Swaps in a helical minibinder against a girdin-like protein

The chemical problem at this site was how to cover greasy side chains on helices while accommodating the charged and polar groups among them. The target was girdin-like isoform X1 from Cyprinodon tularosa, possibly just one domain of it, and the binder had 63 residues. Nothing here was measured: structures and outcomes alike were computed.

Target sequence: MGSSASTPTSKNQDTENRKADSKLKTLQEDNKKLLHTLNQIKDQLETQKSNLCGQLEEVEKQREECKKELRLVDEEINKKETSDGMEELLAKKEKMLKSLWDLNMKKKNDEIKLLNIEKELEPIDIQLK

Starting binder: SEEEEEDEELEKEIEAALSAAVETGDAELFSRALDLAKKLKDLSRKIRALTRISDAMKKEMAQ

Here is the predicted structure of the unmutated complex.
């Protein structure tokens, strides 16, 4: 191997530059693929979020209908002067309170799922900026 | 579960590959970490791994 400083040194620098350029290009291509994957995950999470929002709208609608029926049952109970039919009204009230409790729990569970989706989206959004 | 155990093993391999990639600057080790992260089944683990790898790759490209 020759010891001439100008020729061997210049050839070694070109080789080092080509290796650095190839390394950078590979990193850039892989990072682009990575960001594309994060976009796909984001689209999946946005779809899940949209579905949960629709479920919450329906739950709120059902909760309001249940509350209206409970007010009607309570009015009937308060009008009763005798015990005739009272057992049936109380059973109806109990059933509707149980339905309202189930709807409240579903609302809470869906809201927790939404918060978790938003927590998963945060780091993705940071990377995609 | 079997999927959770697989993900835990993958996370160990990802951390090893990424640590070596950061220490050496070797682009092939970054590529390996990325390939392993794509195999993760749990979405939260996958997001965490991909974001860690992206951060490390950006820092390497900035040098």
């Amino acid at each position: 191997m020759g010891s001439s400083a100008s020729t061997p040194t210049s050839k070694n620098q070109d080789t080092e530059n080509r290796k650095a350029d190839s390394k950078l290009k590979t990193l850039q291509e892989d990072n682009k693929k990575l960001l594309h994957t994060l976009n796909q995950i984001k689209d999946q999470l946005e779809t899940q979020k949209s579905n949960l929002c629709g479920q919450l709208e329906e739950v709120e609608k059902q909760r309001e209908e249940c509350k209206k029926e409970l007010r009607l049952v309570d009015e009937e109970i308060n009008k009763k002067e005798t015990s005739d039919g009272m057992e049936e009204l109380l059973a109806k009230k109990e059933k509707m309170l149980k339905s309202l409790w189930d709807l409240n729990m579903k609302k809470k569970n869906d809201e927790i799922k939404l918060l978790n989706i938003e927590k998963e989206l945060e780091p993705i959004d940071i990377q995609l900026k | 579960s079997e999927e959770e155990e697989e993900d835990e093993e993958l996370e160990k391999e990802i951390e090893a590959a990424l640590s070596a990639a950061v220490e050496t600057g070797d682009a092939e080790l970054f590529s390996r970490a990325l390939d392993l992260a794509k195999k993760l089944k749990d979405l939260s683990r996958k997001i965490r791994a991909l974001t860690r790898i992206s951060d490390a790759m950006k820092k390497e490209m900035a040098q």

The binder's second and third helices lay against target Leu24, Leu27, Leu34, Leu38 and Ile41, and also reached target Glu120 to Gln127. Each design was made from, and compared with, the best so far: the incumbent. All swaps were in the binder.

The first design was A27F+F30G+S44K+E60G. Binder Ala27 had touched target Lys23, Thr26 and Leu27; binder Phe30 and Glu60 had also met Leu27, and Ser44 had hydrogen-bonded to target Glu120. The predicted loss was large, with no reliable placement of the binder. The glycines may have stripped packing and loosened the helices.

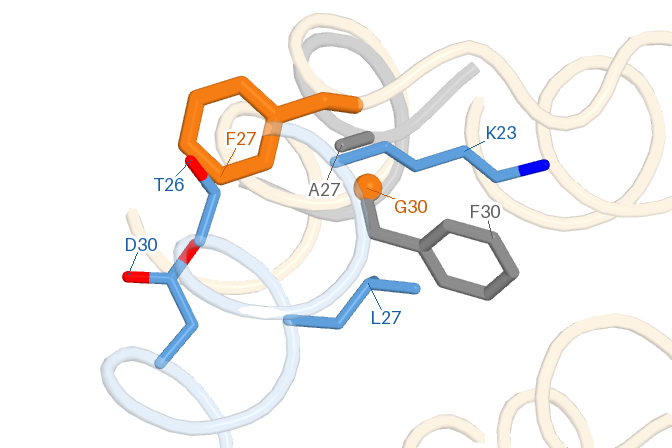
A27F and F30G overlaid on the earlier pose near target Lys23, Thr26, Leu27 and Asp30, with old side chains gray, new ones orange and target residues blue. Each close-up shows one of several predicted models, with close polar atoms joined by dashes; the discussion ignores those that don't recur across predictions.

L50Y+I53V+M61R replaced binder Leu50 and Ile53, both against target Leu34, and Met61, which lay among target Leu24, Leu27, Gln28 and Asn31. Binding was predicted to be far worse. No dependable pose emerged, perhaps because polar groups had entered greasy patches.

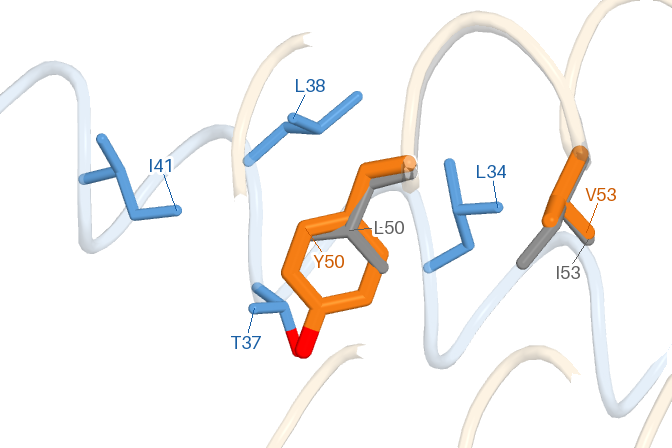
L50Y and I53V with target Leu34, Thr37, Leu38 and Ile41.

F30Y+L43Y+D55N+M61E altered binder Phe30 and Met61 at target Leu27, Leu43 at target Ile41 and Leu45, and Asp55, which hydrogen-bonded to target Gln127. The modelled interaction got much weaker and the pose uncertain. A charge at binder position 61 was again a suspect.

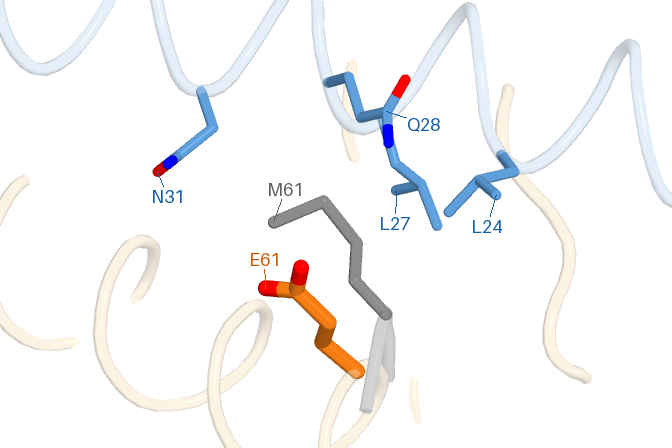
M61E overlaid on the earlier pose beside target Leu24, Leu27, Gln28 and Asn31.

In G25Y+I47N+D55L+M57Y, binder Gly25 had grazed target Lys23, Ile47 had packed against target Ile41, Glu120 and Ile124, Asp55 had bonded to target Gln127, and Met57 had covered target Leu27, Asp30 and Asn31. The predicted effect was negative. The binder moved, putting its Asn47 on target Leu90 and its Tyr57 on target Leu97 and Trp101, which suggested a poorer fit at the original site.

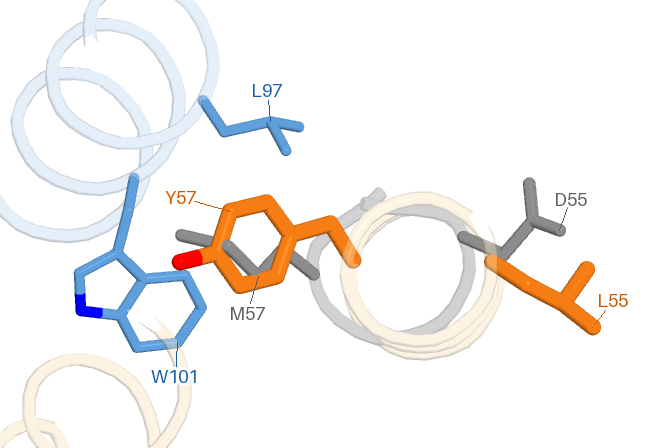
M57Y and D55L near target Leu97 and Trp101, with the old binder overlaid on the new pose.

Next came L34P+K38Y+L43I+K46D. Binder Leu34 had met target Asp30 and Leu34, Lys38 had brushed target Thr37, and binder Leu43 and Lys46 had shared target Ile41. The result was a large predicted loss without a trustworthy pose. Proline, lacking a backbone NH, may have disrupted the second helix.

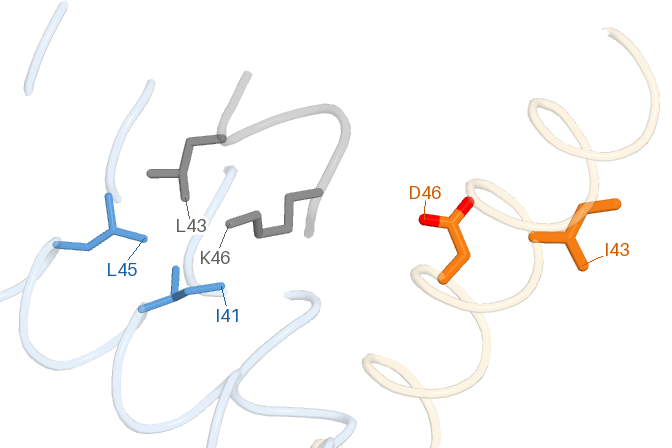
L43I and K46D overlaid on the earlier pose by target Ile41 and Leu45.

L43G+K46R+D55S changed the same binder pair at target Ile41, along with Asp55 at target Gln127. It was predicted to boost binding greatly and became the incumbent. Binder Gly43 only skimmed target Glu120, Arg46 had no steady partner, and Ser55 bonded to target Gln127 through backbone. Binder Thr51 gained target Ile124, though Ile53 lost packing and Ser54 lost its bond to target Asn31. Less bulk perhaps let the helix settle, but the contacts did not explain so large a gain.

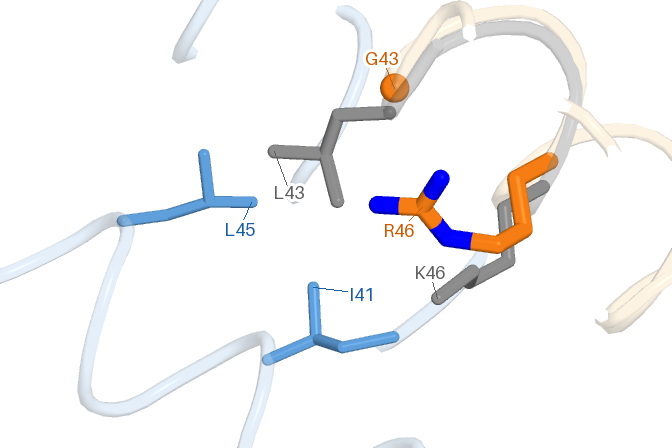
L43G and K46R with target Ile41 and Leu45.

S54V+K58T+M61V replaced binder Ser54 and Lys58, both hydrogen-bonded to target Gln127, and Met61 at target Leu24 and Leu27. Predicted binding held level, and the incumbent stayed. The pose differed, however, with binder Val54 on target Lys93 and Val61 on target Leu100 and Trp101, so this was no evidence that valine suited the original site.

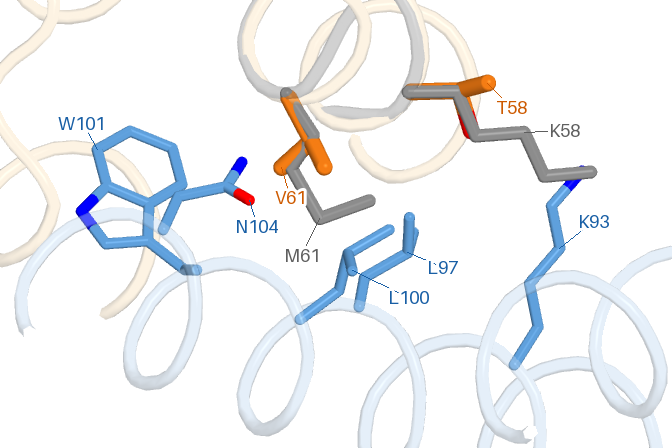
M61V and K58T near target Lys93, Leu97, Leu100, Trp101 and Asn104, with the old binder overlaid on the new pose.

A27L+S44T+E60D involved binder Ala27 and Glu60, both on target Leu27, and Ser44, bonded to target Glu120. The swaps were predicted to diminish binding sharply, leaving no credible pose. Two were chemically mild, but threonine and aspartate both favor helices less than many residues do, which may have contributed.

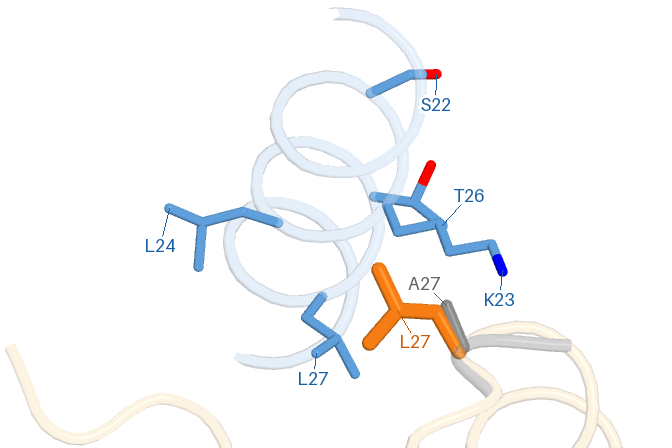
A27L overlaid on the earlier pose near target Lys23, Thr26 and Leu27.

For F30W+L34D+K58L, the old binder residues had touched target Leu27, target Asp30 and Leu34, and target Gln127, respectively. The predicted effect was neutral, and nothing was kept. Binder Trp30 retained target Leu27, Asp34 made little contact, and Leu58 turned to target Asn31. New packing by binder Ile47 and Ile53 may have offset contacts lost by Ala27 and Ser31.

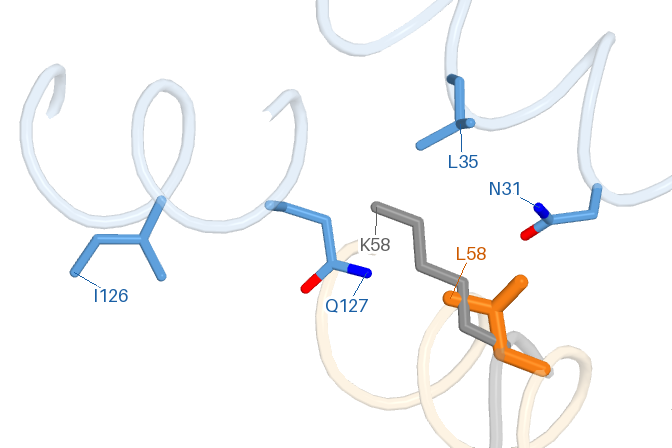
K58L with target Asn31, Leu35, Ile126 and Gln127.

S31M+L34I+S44D+M57R replaced binder Ser31, Leu34 and Met57, all touching target Asp30, and Ser44 at target Glu120. The modelled interaction weakened greatly, and the binder found no clear position. Methionine could not reproduce the serine's hydrogen bond, and binder Asp44 would probably have faced a like charge.

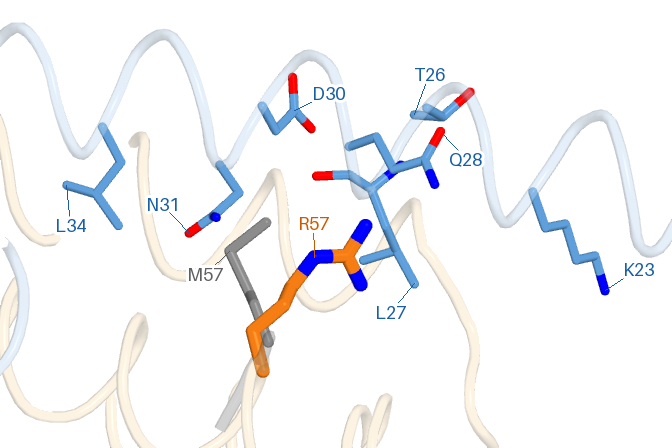
M57R overlaid on the earlier pose near target Leu27, Asp30, Asn31 and Leu34.

In A27L+I53V+S54N+M57T, binder Ala27 and Met57 had shared target Leu27, Ile53 had grazed target Leu34, and Ser54 had met target Leu34 and Gln127. A large predicted loss followed, with the pose unresolved. Asparagine may have crowded the serine's place, while threonine offered less greasy surface than methionine.

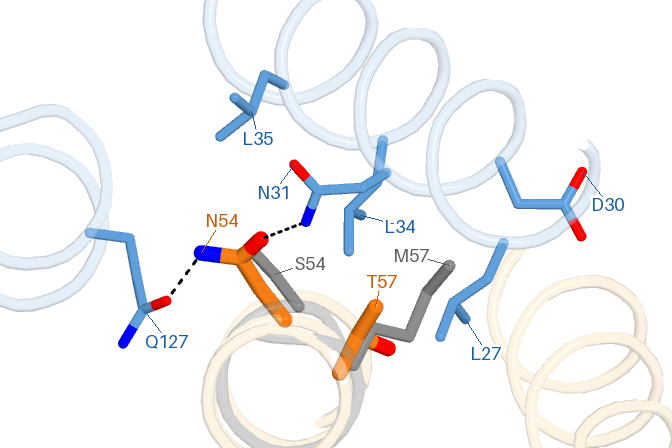
S54N and M57T with target Leu27, Asp30, Asn31, Leu34 and Gln127.

L29E+I47P+M57F changed binder Leu29, which had no steady target partner, Ile47 between target Ile41 and Ile124, and Met57 over target Leu27. This design was predicted to bind far worse and lacked a convincing pose. Proline within the third helix was a plausible cause.

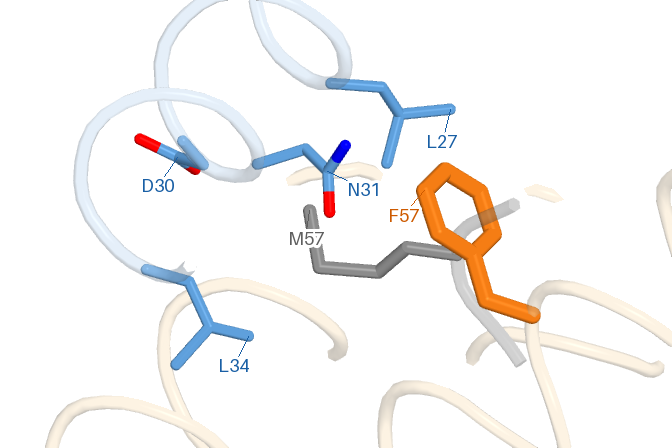
M57F overlaid on the earlier pose beside target Leu27, Asp30, Asn31 and Leu34.

F30Y+L34A+T51I+K58R altered binder Phe30 at target Leu27, Leu34 at target Asp30 and Leu34, Thr51 among target Leu38, Pro123, Ile124 and Gln127, and Lys58 at target Gln127. A predicted gain made it the incumbent. Binder Tyr30 and Ile51 kept their predecessors' partners, Ala34 made slight contact, and Arg58 bonded only to the backbone of target Gln127. Binder Gly25 gained a bond to target Lys23, and Ser54 regained target Asn31. Isoleucine plausibly suited its largely nonpolar pocket better, though no swap was isolated.

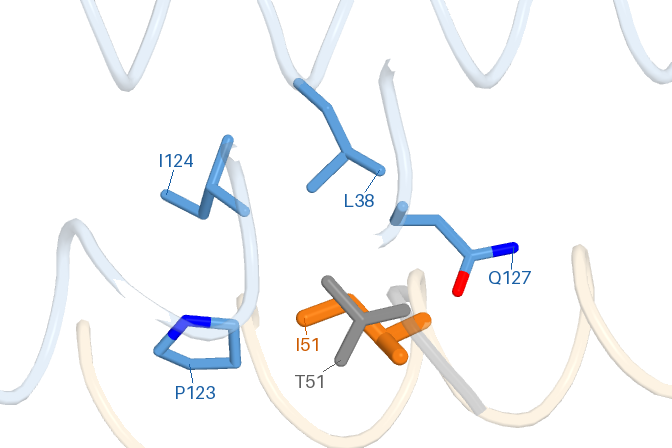
T51I with target Leu38, Pro123, Ile124 and Gln127.

K38F+I51Y+S54D+M61E replaced binder Lys38 near target Thr37, Ile51 in that pocket, Ser54 between target Asn31 and Gln127, and Met61 at target Leu24 and Leu27. The predicted effect was strongly negative, with no settled pose. Tyrosine may have overfilled the pocket, and the acids may have been costly to bury.

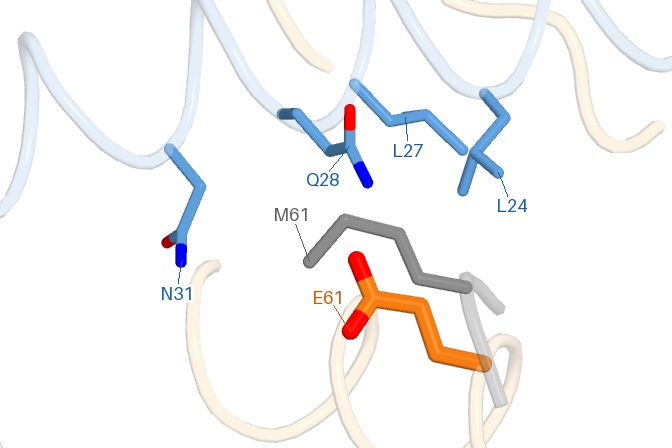
M61E overlaid on the earlier pose with target Leu24, Leu27, Gln28 and Asn31.

In A27E+I47Q+L50V, binder Ala27 had touched target Thr26 and Leu27, Ile47 target Ile41, Glu120 and Ile124, and Leu50 target Leu34 and Leu38. Predicted binding hardly changed, so the incumbent stood. Binder Glu27 added target Lys23, and Val50 kept both leucines. Binder Gln47 lost target Ile41 but bonded to the backbone of Glu120, perhaps an even trade.

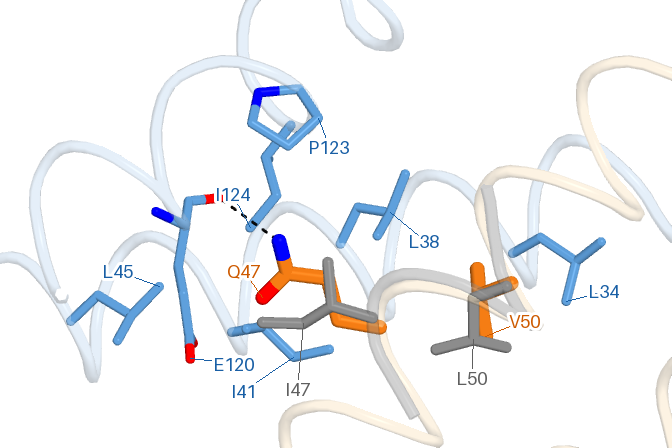
I47Q and L50V with target Leu34, Leu38, Ile41, Glu120 and Ile124.

K38F+R46K+M57I changed binder Lys38 and Arg46, lightly touching target Thr37 and Ile41 respectively, and Met57 over target Leu27, Asp30 and Asn31. The modelled interaction got stronger, and this became the incumbent. Binder Phe38 packed against target Lys33, Leu34 and Thr37, Ile57 kept the methionine's partners, and Lys46 stayed peripheral. The added packing was a likely contributor, although K38F had also appeared in a large predicted loss with other swaps.

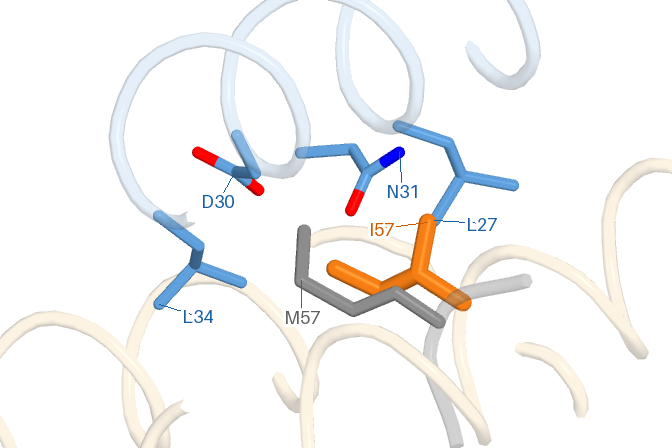
M57I with target Leu27, Asp30, Asn31 and Leu34.

A27P+S31A+I47L+M61N involved binder Ala27 at target Lys23, Thr26 and Leu27, Ser31 bonded to target Asp30, Ile47 at target Ile41 and Ile124, and Met61 at target Leu24, Leu27 and Gln28. Binding was predicted to diminish greatly. Binder Pro27 and Leu47 held their contacts, but Ala31 lost the hydrogen bond and Asn61 retained only target Leu24. Those losses probably mattered.

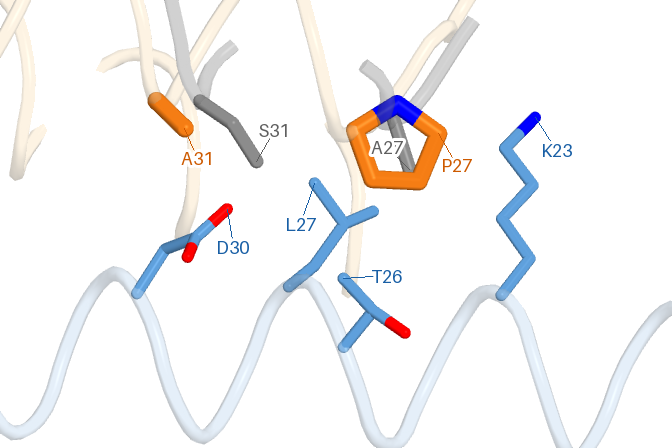
A27P and S31A with target Lys23, Thr26, Leu27 and Asp30.

I47D+L50V+S55L replaced binder Ile47 beside target Glu120, Leu50 on target Thr37 and Leu38, and Ser55, bonded to target Gln127. The predicted loss was large. Binder Val50 still packed, but Asp47 lost target Ile124 and sat close to the like charge of Glu120, and Leu55 gave up the hydrogen bond. Repulsion seemed a likely factor, since neutral glutamine had been tolerated there alongside Val50.

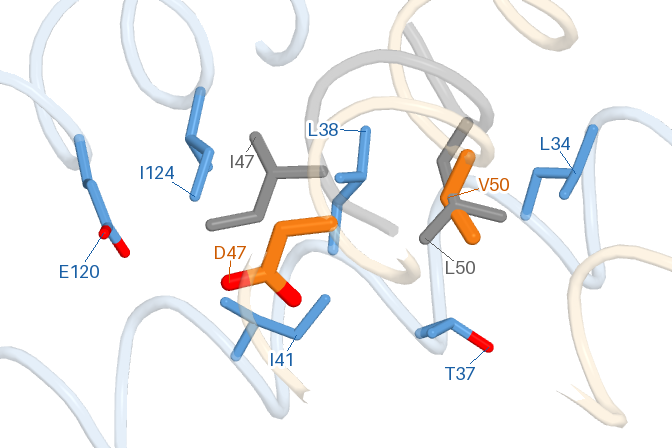
L50V and I47D with target Leu34, Leu38, Ile41, Glu120 and Ile124.

Y30R+I53V+R58Q altered binder Tyr30 on target Leu27, Ile53 on target Leu34, and Arg58 at the backbone of target Gln127. It was predicted to bind worse. Each new residue kept its partner, but binder Gly25 and Ala27 lost target Lys23, and Ala27 also lost target Thr26. Removing the ring may have loosened that end of the interface.

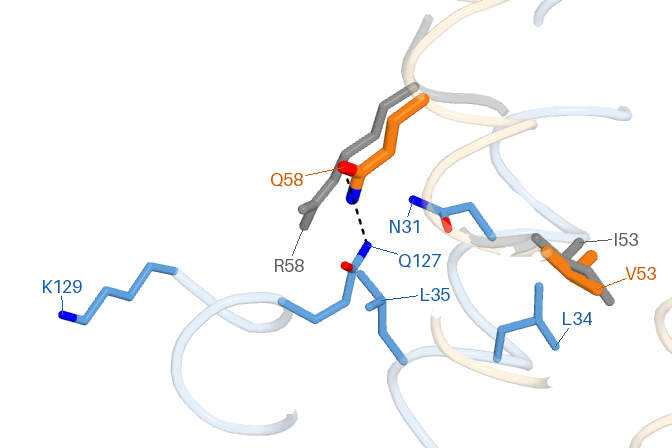
R58Q and I53V with target Asn31, Leu34, Leu35, Gln127 and Lys129.

The best design overall came from K38F+R46K+M57I. It had a confidently modelled interface and was predicted to bind far better than the start, from which it differed by F30Y+L34A+K38F+L43G+T51I+D55S+M57I+K58R.

Final binder: SEEEEEDEELEKEIEAALSAAVETGDAELYSRAADLAFKLKDGSRKIRALIRISSAIRKEMAQ

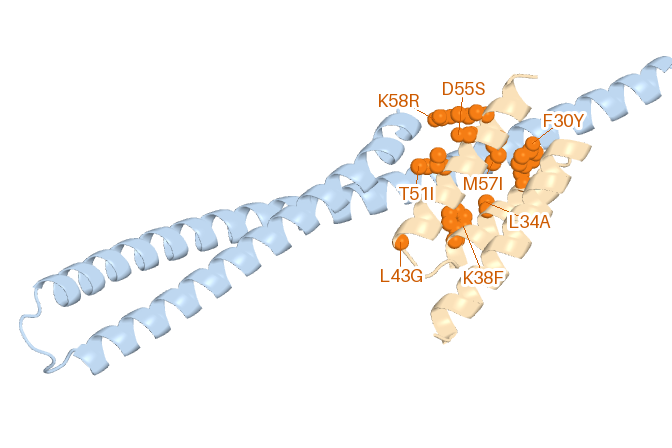
The whole final complex, with the target pale blue, the binder pale orange and side chains that differ from the start as orange spheres.

Because swaps came in groups, preferences at single positions remained inferences. The predictions favored nonpolar cover along the target's leucine-rich helix: an aromatic ring at binder position 30, Ile57 and Met61 around target Leu27, and binder Phe38, Leu50 and Ile53 over target Leu34 to Leu38. Binder Ile47 and Ile51 bridged that helix to target Ile124, with small residues at binder positions 34 and 43.

They also favored compact hydrogen-bonding side chains, with binder Ser31 at target Asp30 and binder Ser54 and Ser55 at target Gln127, supported by binder Arg58. Binder Glu60 formed a salt bridge with target Lys23. The predictions argued against helical prolines, acids at binder positions 44 and 47 near target Glu120, charged or polar residues at 61, and phenylalanine or leucine at 27 or aromatic rings at 51 and 57.